# Reading a Nanobody Interface, One Replacement at a Time

The target is Exosporium protein C from *Paenibacillus*; the sequence shown may be only one domain of it.

Target sequence: MPSVINYNSARLNNVPDGTILTITSDAPQLLLTMGIYVSAPVSSLEIMSTIGTETPVEPTLLTGTVVVDTVEQGAARMFVDPPNSVVLSFHTILQNLPVGHHVIQLFVSTIDSDIGLGGPVTMSAWVLA

Starting nanobody, with both chains numbered sequentially as shown: DVQLVESGGGLVHPGGSLRLSCAASGRTSSLGVMGWFRQAPGKDREFVAAIIWSDDSTYYADSVQGRFTISRDNDKNSVYLQMNSLKPEDTAVYYCAAKKAPYNFFDPEAMDYWGRGTQVTVSS

Folding the sequences together gives this model.
């Protein structure tokens, strides 16, 4: 039976309340960073990520990306067509992490139009051994 | 688009030093990472060093750690590789490379932009 042996979380907000950040189409933008320690060999890491947007001016492809130790480990994409807003939520699972400290980052990008983030913007991570 | 131009390569004796420069031009405001790769004859292109644009964090291949230093100037459009204690196995064509995303930068196939390369030869 695996047990949770460590946990961390980070957020910008839990509840949408106006635009907290505007994402341009030029480059991925860092939303959240956090550390987590893996104390046992043969551990897995499970990461939940959530990015809530406002309506873009024009249709755009929204990408959320989870990076661990400078390597992309998870991503999700959603087309956002006005007048809609979306909440992109996805789960990233890593296995066989080395013992030691790991850095988890959540990025967001668009390709066609800028998009505002109203939230929620959250991330949690669980080490299971 | 982004254009990268390397300079500073040359011939040097073992134990010597060289400083490579890479000038970036064009749409450079969107870059997330810049760095250096190298390719010895008959070998695959391999990661050497990288610097993250947002916070100046640096990363090095194990084979150059402690001998090479990557840096950039204040206007953020040029990157330098100071190569000290050079060895014959450092002989290669050195390429400047850049990427919009500041991750997956150890993999040459994931880089967005490349320079034309500059030769470094370390011979006794």
């Amino acid at each position: 039976m695996p047990s949770v042996i460590n946990y961390n979380s980070a957020r910008l907000n839990n509840v949408p309340d106006g635009t907290i950040l505007t994402i341009t189409s030029d480059a991925p933008q860092l939303l959240l960073t956090m550390g987590i320690y893996v104390s046992a060999p043969v551990s897995s890491l499970e990461i939940m990520s959530t990015i809530g947007t406002e309506t873009p001016v024009e249709p755009t492809l929204l990408t959320g990306t989870v990076v661990v130790d400078t390597v992309e480990q998870g991503a999700a994409r959603m087309f956002v067509d006005p007048p809609n807003s979306v909440v992109l939520s996805f789960h990233t699972i890593l296995q066989n992490l080395p013992v030691g400290h790991h850095v988890i980052q959540l990025f967001v990008s668009t390709i066609d139009s800028d998009i505002g983030l109203g939230g929620p913007v959250t991330m949690s991570a669980w080490v299971l051994a | 688009d982004v254009q990268l131009v390397e300079s500073g390569g040359g011939l040097v004796h073992p134990g010597g030093s060289l400083r490579l420069s890479c000038a970036a031009s064009g749409r450079t405001s969107s870059l997330g990472v810049m760095g250096w790769f190298r390719q010895a004859p008959g070998k695959d292109r391999e990661f050497v060093a990288a610097i993250i644009w947002s916070d100046d964090s640096t990363y090095y291949a194990d084979s150059v750690q402690g001998r090479f230093t990557i840096s950039r100037d204040n206007d953020k459009n040029s990157v330098y590789l100071q190569m000290n204690s050079l060895k014959p196995e450092d002989t290669a064509v050195y390429y400047c490379a850049a990427k919009k995303a500041p991750y997956n930068f150890f993999d040459p196939e994931a880089m967005d932009y490349w320079g034309r390369g500059t030769q470094v030869t370390v011979s006794s």

Nothing here was measured: the structures are computed, and the effect of each sequence change was inferred from how confidently a structure prediction model placed the two partners together.

## 1. Y103H

Per the predictions, Y103H appears to compromise binding, and by a large margin. Y103 sits in CDR3, where its ring lies against the target's T65, V67, T70, E72 and F107. Histidine is also aromatic, but smaller and more polar, so it probably covers this mostly greasy patch less well. The model finds no reliable placement for the variant, so its new contacts can't be read. The starting design remains the running best.

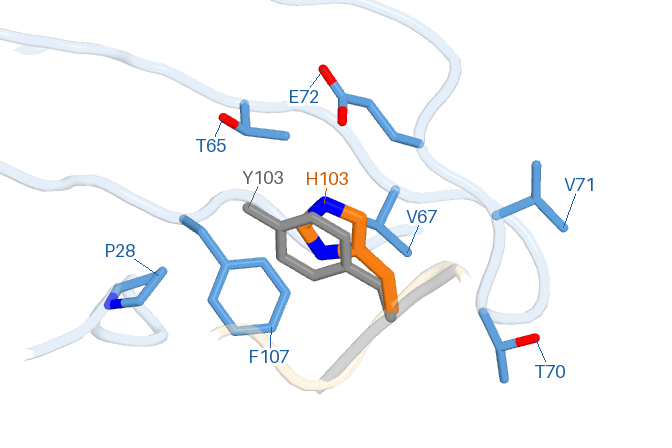
Binder replacement Y103H, old side chain gray and new one orange, laid onto the earlier pose beside target residues (blue) including V67, E72 and F107. Only one of the repeated predictions is pictured each time, with dashes for its possible hydrogen bonds; some don't hold up in repeat predictions, and the text doesn't count them.

## 2. K100I/Y103S/N104H

If the binder is given K100I/Y103S/N104H, it will likely bind the target far worse. All three positions are in CDR3. K100 only grazes the target's D26, A27 and P28, while Y103 covers the T65–F107 patch. N104 pairs backbone to backbone with T70, and its side chain hydrogen-bonds to E72. Serine is far too small to replace tyrosine's contact surface, which may be part of the problem, but the three replacements can't be separated. None is kept.

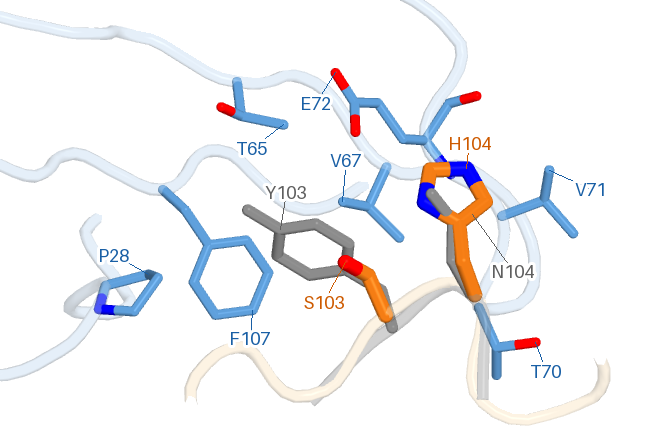
Binder replacements Y103S and N104H, laid onto the earlier pose near target residues T70, E72 and F107.

## 3. F105Y

F105Y likely disfavors complex formation, a plain step down rather than a collapse. F105, in CDR3, rests against the target's T70. Tyrosine keeps that contact and adds a hydrogen bond to T70, while the binder's K100 and F106 pick up contacts with D26 and V71. On paper this interface looks richer, so the contacts don't explain the predicted loss. Phenylalanine stays at 105.

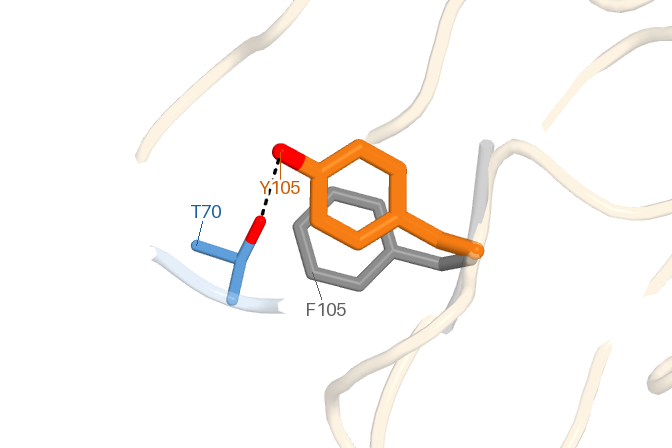
Binder replacement F105Y beside target residue T70.

## 4. R27K/Y59R/P102D/F105L

R27K/Y59R/P102D/F105L, binder against the target: a large predicted regression from the running best. This variant touches all three loops. In CDR1, R27 forms a salt bridge with the target's D26; in CDR2, Y59 packs against T70; in CDR3, P102 meets F107 and F105 meets T70. Lysine keeps the positive charge at 27, but P102D sets a charge where a nonpolar side chain met an aromatic ring, a plausible cost. No single replacement can be blamed, and all four are dropped.

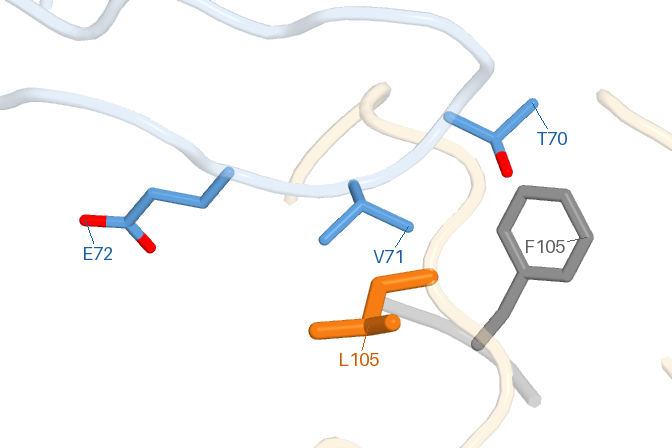
Binder replacement F105L, laid onto the earlier pose near target residues T70, V71 and E72.

## 5. S30P/Y59L/F105L/F106V

With S30P/Y59L/F105L/F106V applied, binding to the target is presumably much reduced. S30 in CDR1 has only a light brush with the target's D26 and A27, and F106 in CDR3 a similar one with T70. Y59 and F105 matter more on paper, since both pack against T70. Leucine is greasy but not aromatic, so trading away both rings may weaken the cover over that threonine. The running best is unchanged.

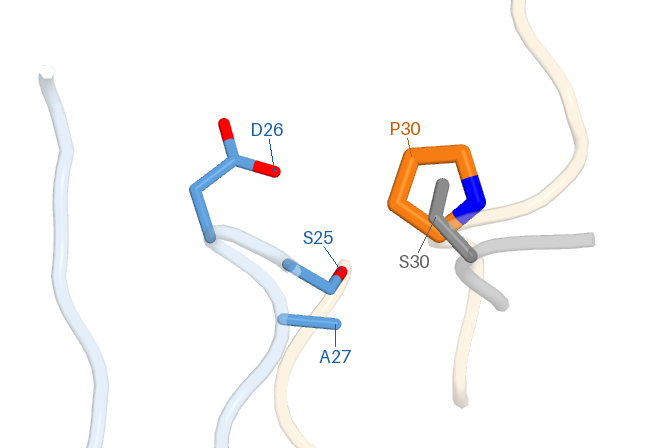
Binder replacement S30P in CDR1, near target residues S25, D26 and A27.

## 6. Y59H/P102V/Y103R/F105W

Predicted binding verdict, Y59H/P102V/Y103R/F105W in the binder: much worsened. These positions supply most of the nonpolar contact with the target: Y59 and F105 on T70, P102 on F107, and Y103 across the wider patch. Y103R exchanges an aromatic ring for a flexible, charged chain, which probably suits V67 and F107 poorly. The other three changes may contribute too. All four are set aside.

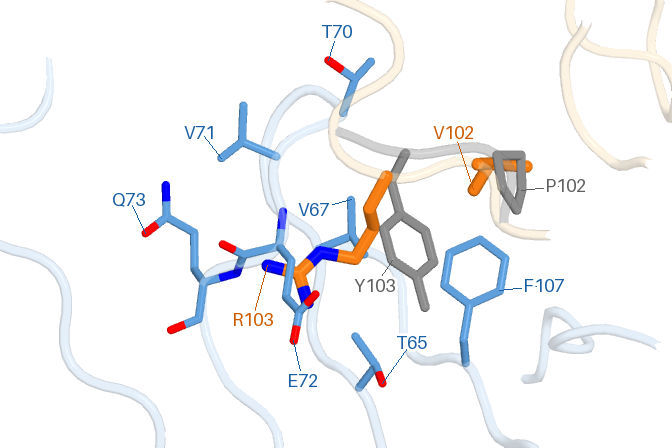
Binder replacements Y103R and P102V, laid onto the earlier pose near target residues V67, E72 and F107.

## 7. R27S/Y59R/Y103E/N104R

Per the predictions, R27S/Y59R/Y103E/N104R appears to compromise binding severely. R27S removes the positive charge that pairs with the target's D26. Y103E brings a negative charge to a site that borders E72, itself negative, and gives up the aromatic ring. Either could hurt, as could losing N104's hydrogen bonds to E72, but the variant doesn't tell them apart. The starting design still leads.

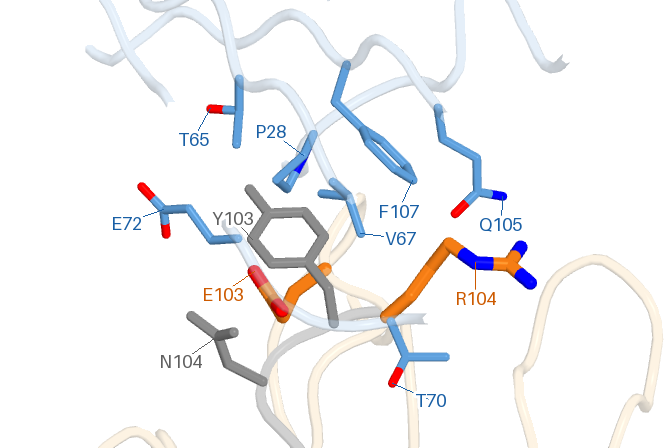
Binder replacements Y103E and N104R, laid onto the earlier pose near target residues T70, E72 and F107.

## 8. Y59V/A101R/N104F

If the binder is given Y59V/A101R/N104F, it will likely bind the target far worse. A101 is a small CDR3 residue packed against the target's P28, and arginine is much bulkier. N104F removes a polar side chain that hydrogen-bonds to E72, and phenylalanine's side chain cannot form such bonds. That loss is a reasonable suspect, though not an isolated one. Nothing is carried forward.

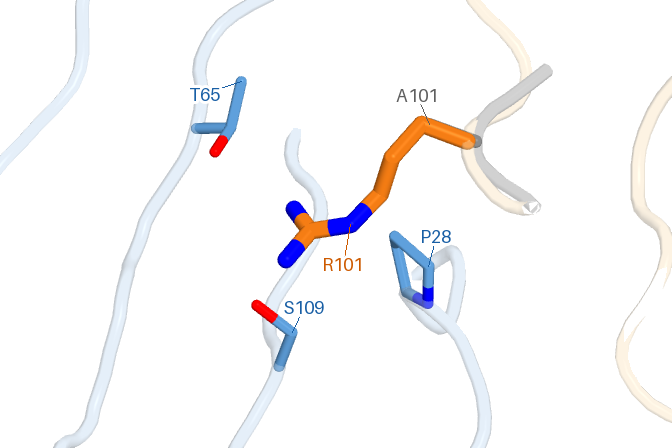
Binder replacement A101R, laid onto the earlier pose near target residues P28, T65 and S109.

## 9. F106R

F106R likely favors complex formation, a plain improvement, and it becomes part of the new running best. F106, near the middle of CDR3, had only light contact with the target's T70. Arginine forms a hydrogen bond to T70 instead. Swapping a weakly used greasy side chain for a polar one that can bond to threonine is a sensible explanation, and here the replacement stands alone.

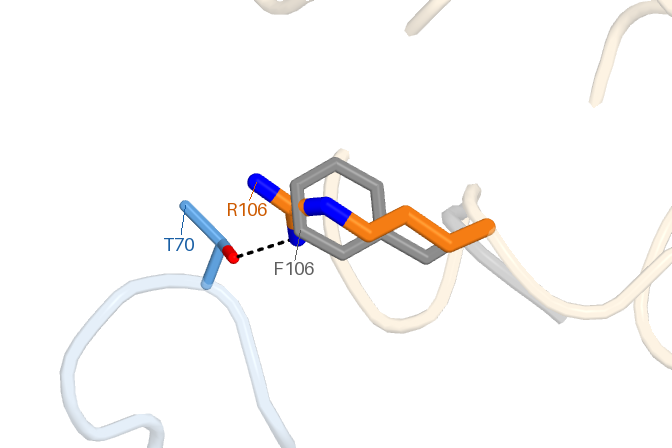
Binder replacement F106R beside target residue T70.

## 10. Y103W

Y103W, binder against the target: no predicted change from the running best. In the current design, Y103 touches the target's P28 as well as T65, V67, T70, E72 and F107. Tryptophan keeps all of these except T70, while the neighboring A101 loses its contact with P28. Both side chains are large and aromatic, which probably explains why the patch accepts either. Tyrosine stays for now.

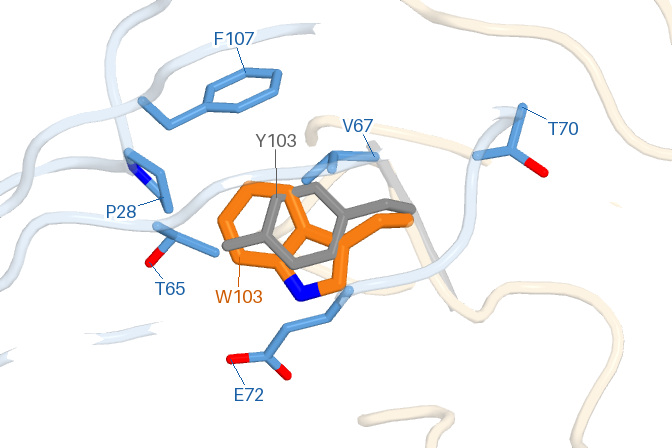
Binder replacement Y103W among target residues P28, V67, T70, E72 and F107.

## 11. S30D/K100T/A101T/Y103H

With S30D/K100T/A101T/Y103H applied, binding to the target is presumably much reduced. S30 and K100 make only slight contact with the target's 26–28 loop, while A101 packs against P28. Y103H is the familiar element: alone, on the starting design, it already brought a large predicted loss. It may well do the same here, though the other three could add to the damage. The running best keeps its F106R and nothing more.

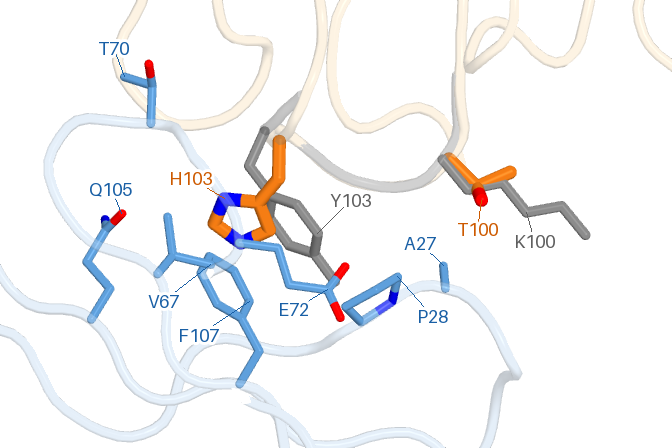
Binder replacements Y103H and K100T, laid onto the earlier pose near target residues A27, P28, E72 and F107.

## 12. N104D

Predicted binding verdict, N104D in the binder: steady. Aspartate preserves the backbone-to-backbone hydrogen bond with the target's T70 and the side-chain bond to the backbone of E72. It also places a negative charge close to E72's own. The retained bonds perhaps offset that repulsion, since asparagine and aspartate are nearly the same size. The replacement is not adopted at this point.

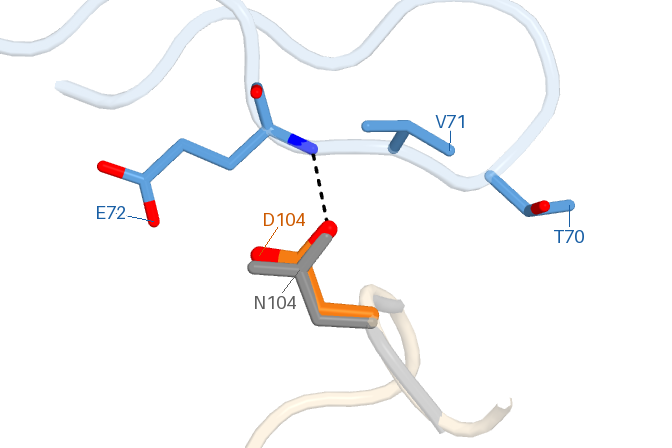
Binder replacement N104D near target residues T70, V71 and E72.

## 13. L31I

Per the predictions, L31I appears to be neutral. L31 lies in CDR1 and has no steady contact with the target, and isoleucine has none either. The two side chains are equally greasy and equal in size, so little difference is expected. Leucine remains.

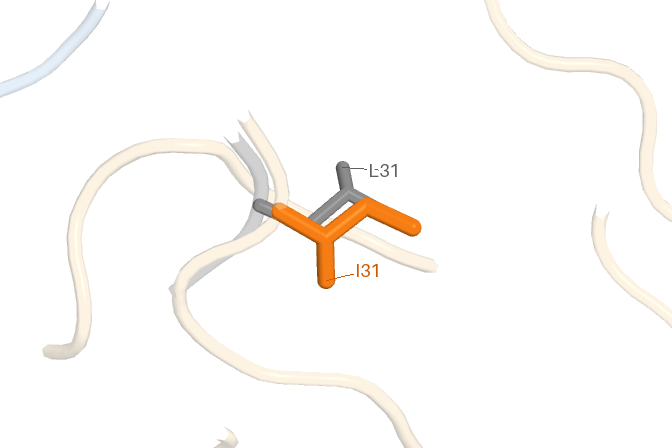
Binder replacement L31I in CDR1, with no target residue close enough to be drawn.

## 14. Y103R/N104G/F105L

If the binder is given Y103R/N104G/F105L, it will likely bind the target far worse. Three consecutive CDR3 residues change at once. Glycine has no side chain to hydrogen-bond with the backbone of the target's E72, and neither arginine nor leucine restores the aromatic surface lost at 103 and 105. Together these losses plausibly undo the center of the interface, but their shares are unknown. The running best stands.

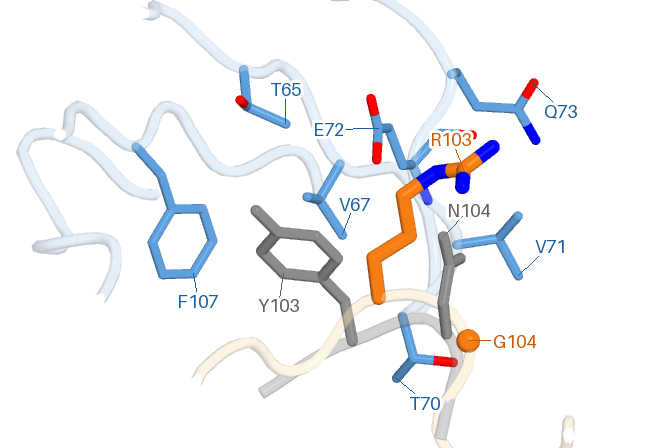
Binder replacements Y103R and N104G, laid onto the earlier pose near target residues T70, E72 and F107.

## 15. S30A/Y103V/F105S

S30A/Y103V/F105S likely disfavors complex formation, again by a large margin. S30 merely grazes the target's A27, so the greater concern is CDR3. Valine is nonpolar but much smaller than tyrosine, and serine is small and polar where F105 packed on T70. Lost aromatic surface is the likeliest reason, with no way to divide it between the two positions. All three replacements are discarded.

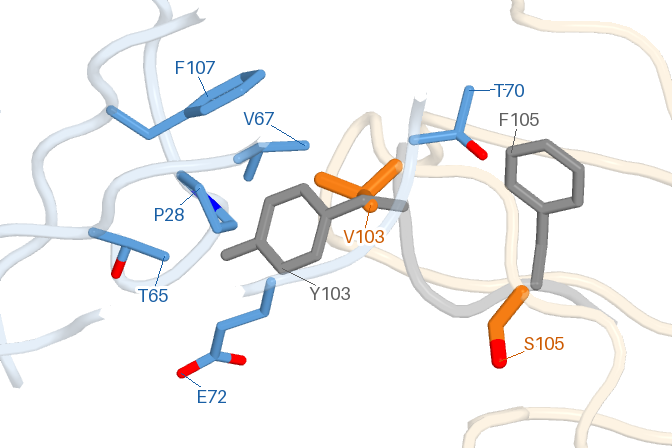
Binder replacements Y103V and F105S, laid onto the earlier pose near target residues V67, T70 and F107.

## 16. L31I/K100R/Y103W/N104D

L31I/K100R/Y103W/N104D, binder against the target: a predicted improvement on the running best, and all four are carried forward. The clearest new contacts come from R100, whose side chain hydrogen-bonds to the backbone of the target's S25, D26 and T110 and packs on A27 and P28; K100 only skimmed this loop. The binder's S29 also gains a hydrogen bond to D26. The other three replacements were each neutral alone, which points toward K100R, though a joint effect remains possible.

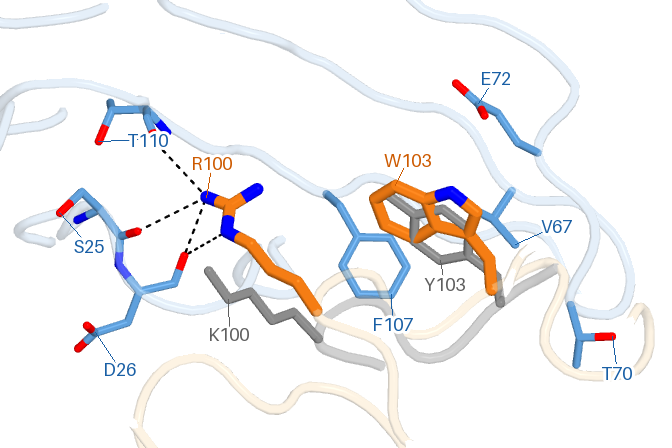
Binder replacements K100R and Y103W near target residues S25, D26, E72, F107 and T110.

## 17. M34V/S57T/K99R

With M34V/S57T/K99R applied, binding to the target is presumably enhanced, and the variant becomes the running best. None of the three positions, one in each CDR, touches the target before or after. The one new contact is indirect: the binder's W103, itself unchanged, gains a hydrogen bond to E72. Subtle support for the loops is possible, but the contacts don't show how it would arise or which replacement matters.

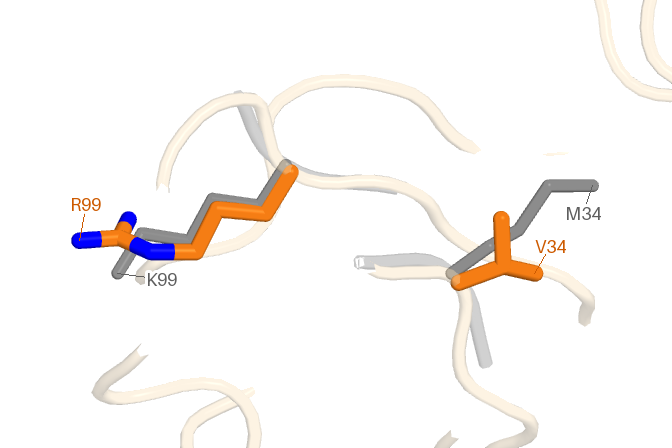
Binder replacements M34V and K99R, with no target residue close enough to be drawn.

## 18. R27L/R100Q/W103Y

Predicted binding verdict, R27L/R100Q/W103Y in the binder: worsened, plainly but not drastically. Q100 keeps a hydrogen bond to the target's D26 but loses those to S25 and T110, and its packing on P28. Y103 regains T70 yet gives up W103's hydrogen bond to E72, and S29 loses its bond to D26. Glutamine is shorter than arginine and uncharged, so weaker anchoring at 100 is a fair guess, not an isolated cause. The three replacements are rejected.

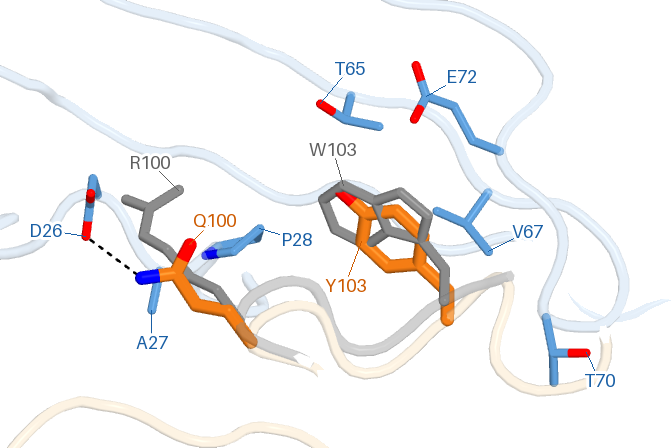
Binder replacements W103Y and R100Q near target residues D26, P28, T70 and E72.

## The design that comes out ahead

The overall best is the variant from section 17, which combines F106R, L31I/K100R/Y103W/N104D and M34V/S57T/K99R. It is predicted to bind far better than the starting nanobody.

Final nanobody sequence: DVQLVESGGGLVHPGGSLRLSCAASGRTSSIGVVGWFRQAPGKDREFVAAIIWSDDTTYYADSVQGRFTISRDNDKNSVYLQMNSLKPEDTAVYYCAARRAPWDFRDPEAMDYWGRGTQVTVSS

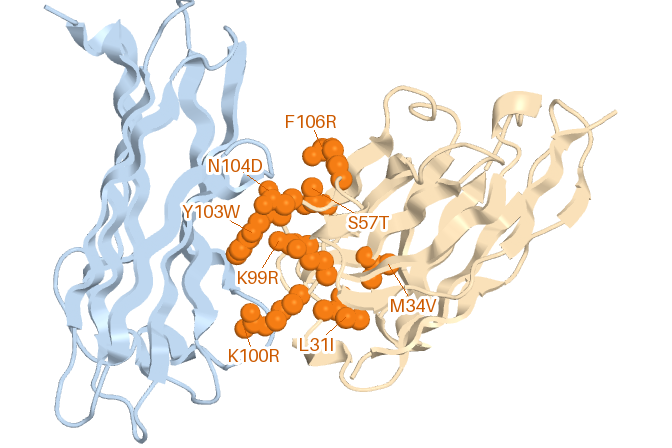
The whole final complex, target pale blue and binder pale orange, with side chains that differ from the start as orange spheres.

## What this target wants from a binder

The predictions favor a CDR3-centered interface. Position 103 needs a large aromatic side chain to cover the target's T65, V67, E72 and F107: tyrosine and tryptophan both serve, while histidine alone is costly. Serine, valine, arginine and glutamate appear only in failed combinations.

Position 104 accepts asparagine or aspartate, both able to hydrogen-bond to the backbone of E72. Position 105 favors phenylalanine against T70; even tyrosine is predicted to be worse, for reasons the contacts don't reveal. At 106, arginine's hydrogen bond to T70 beats phenylalanine's faint touch.

Arginine at 100 looks well suited to the loop around S25–P28, though it was never tested alone. Y59 on T70 and P102 near F107 are best left in place, with the caution that their replacements always came in groups. What to avoid, then, is shrinking the aromatic center or putting charge into it. Changes away from the contact surface can still help, as section 17 suggests, but there the predictions offer a result without a clear mechanism.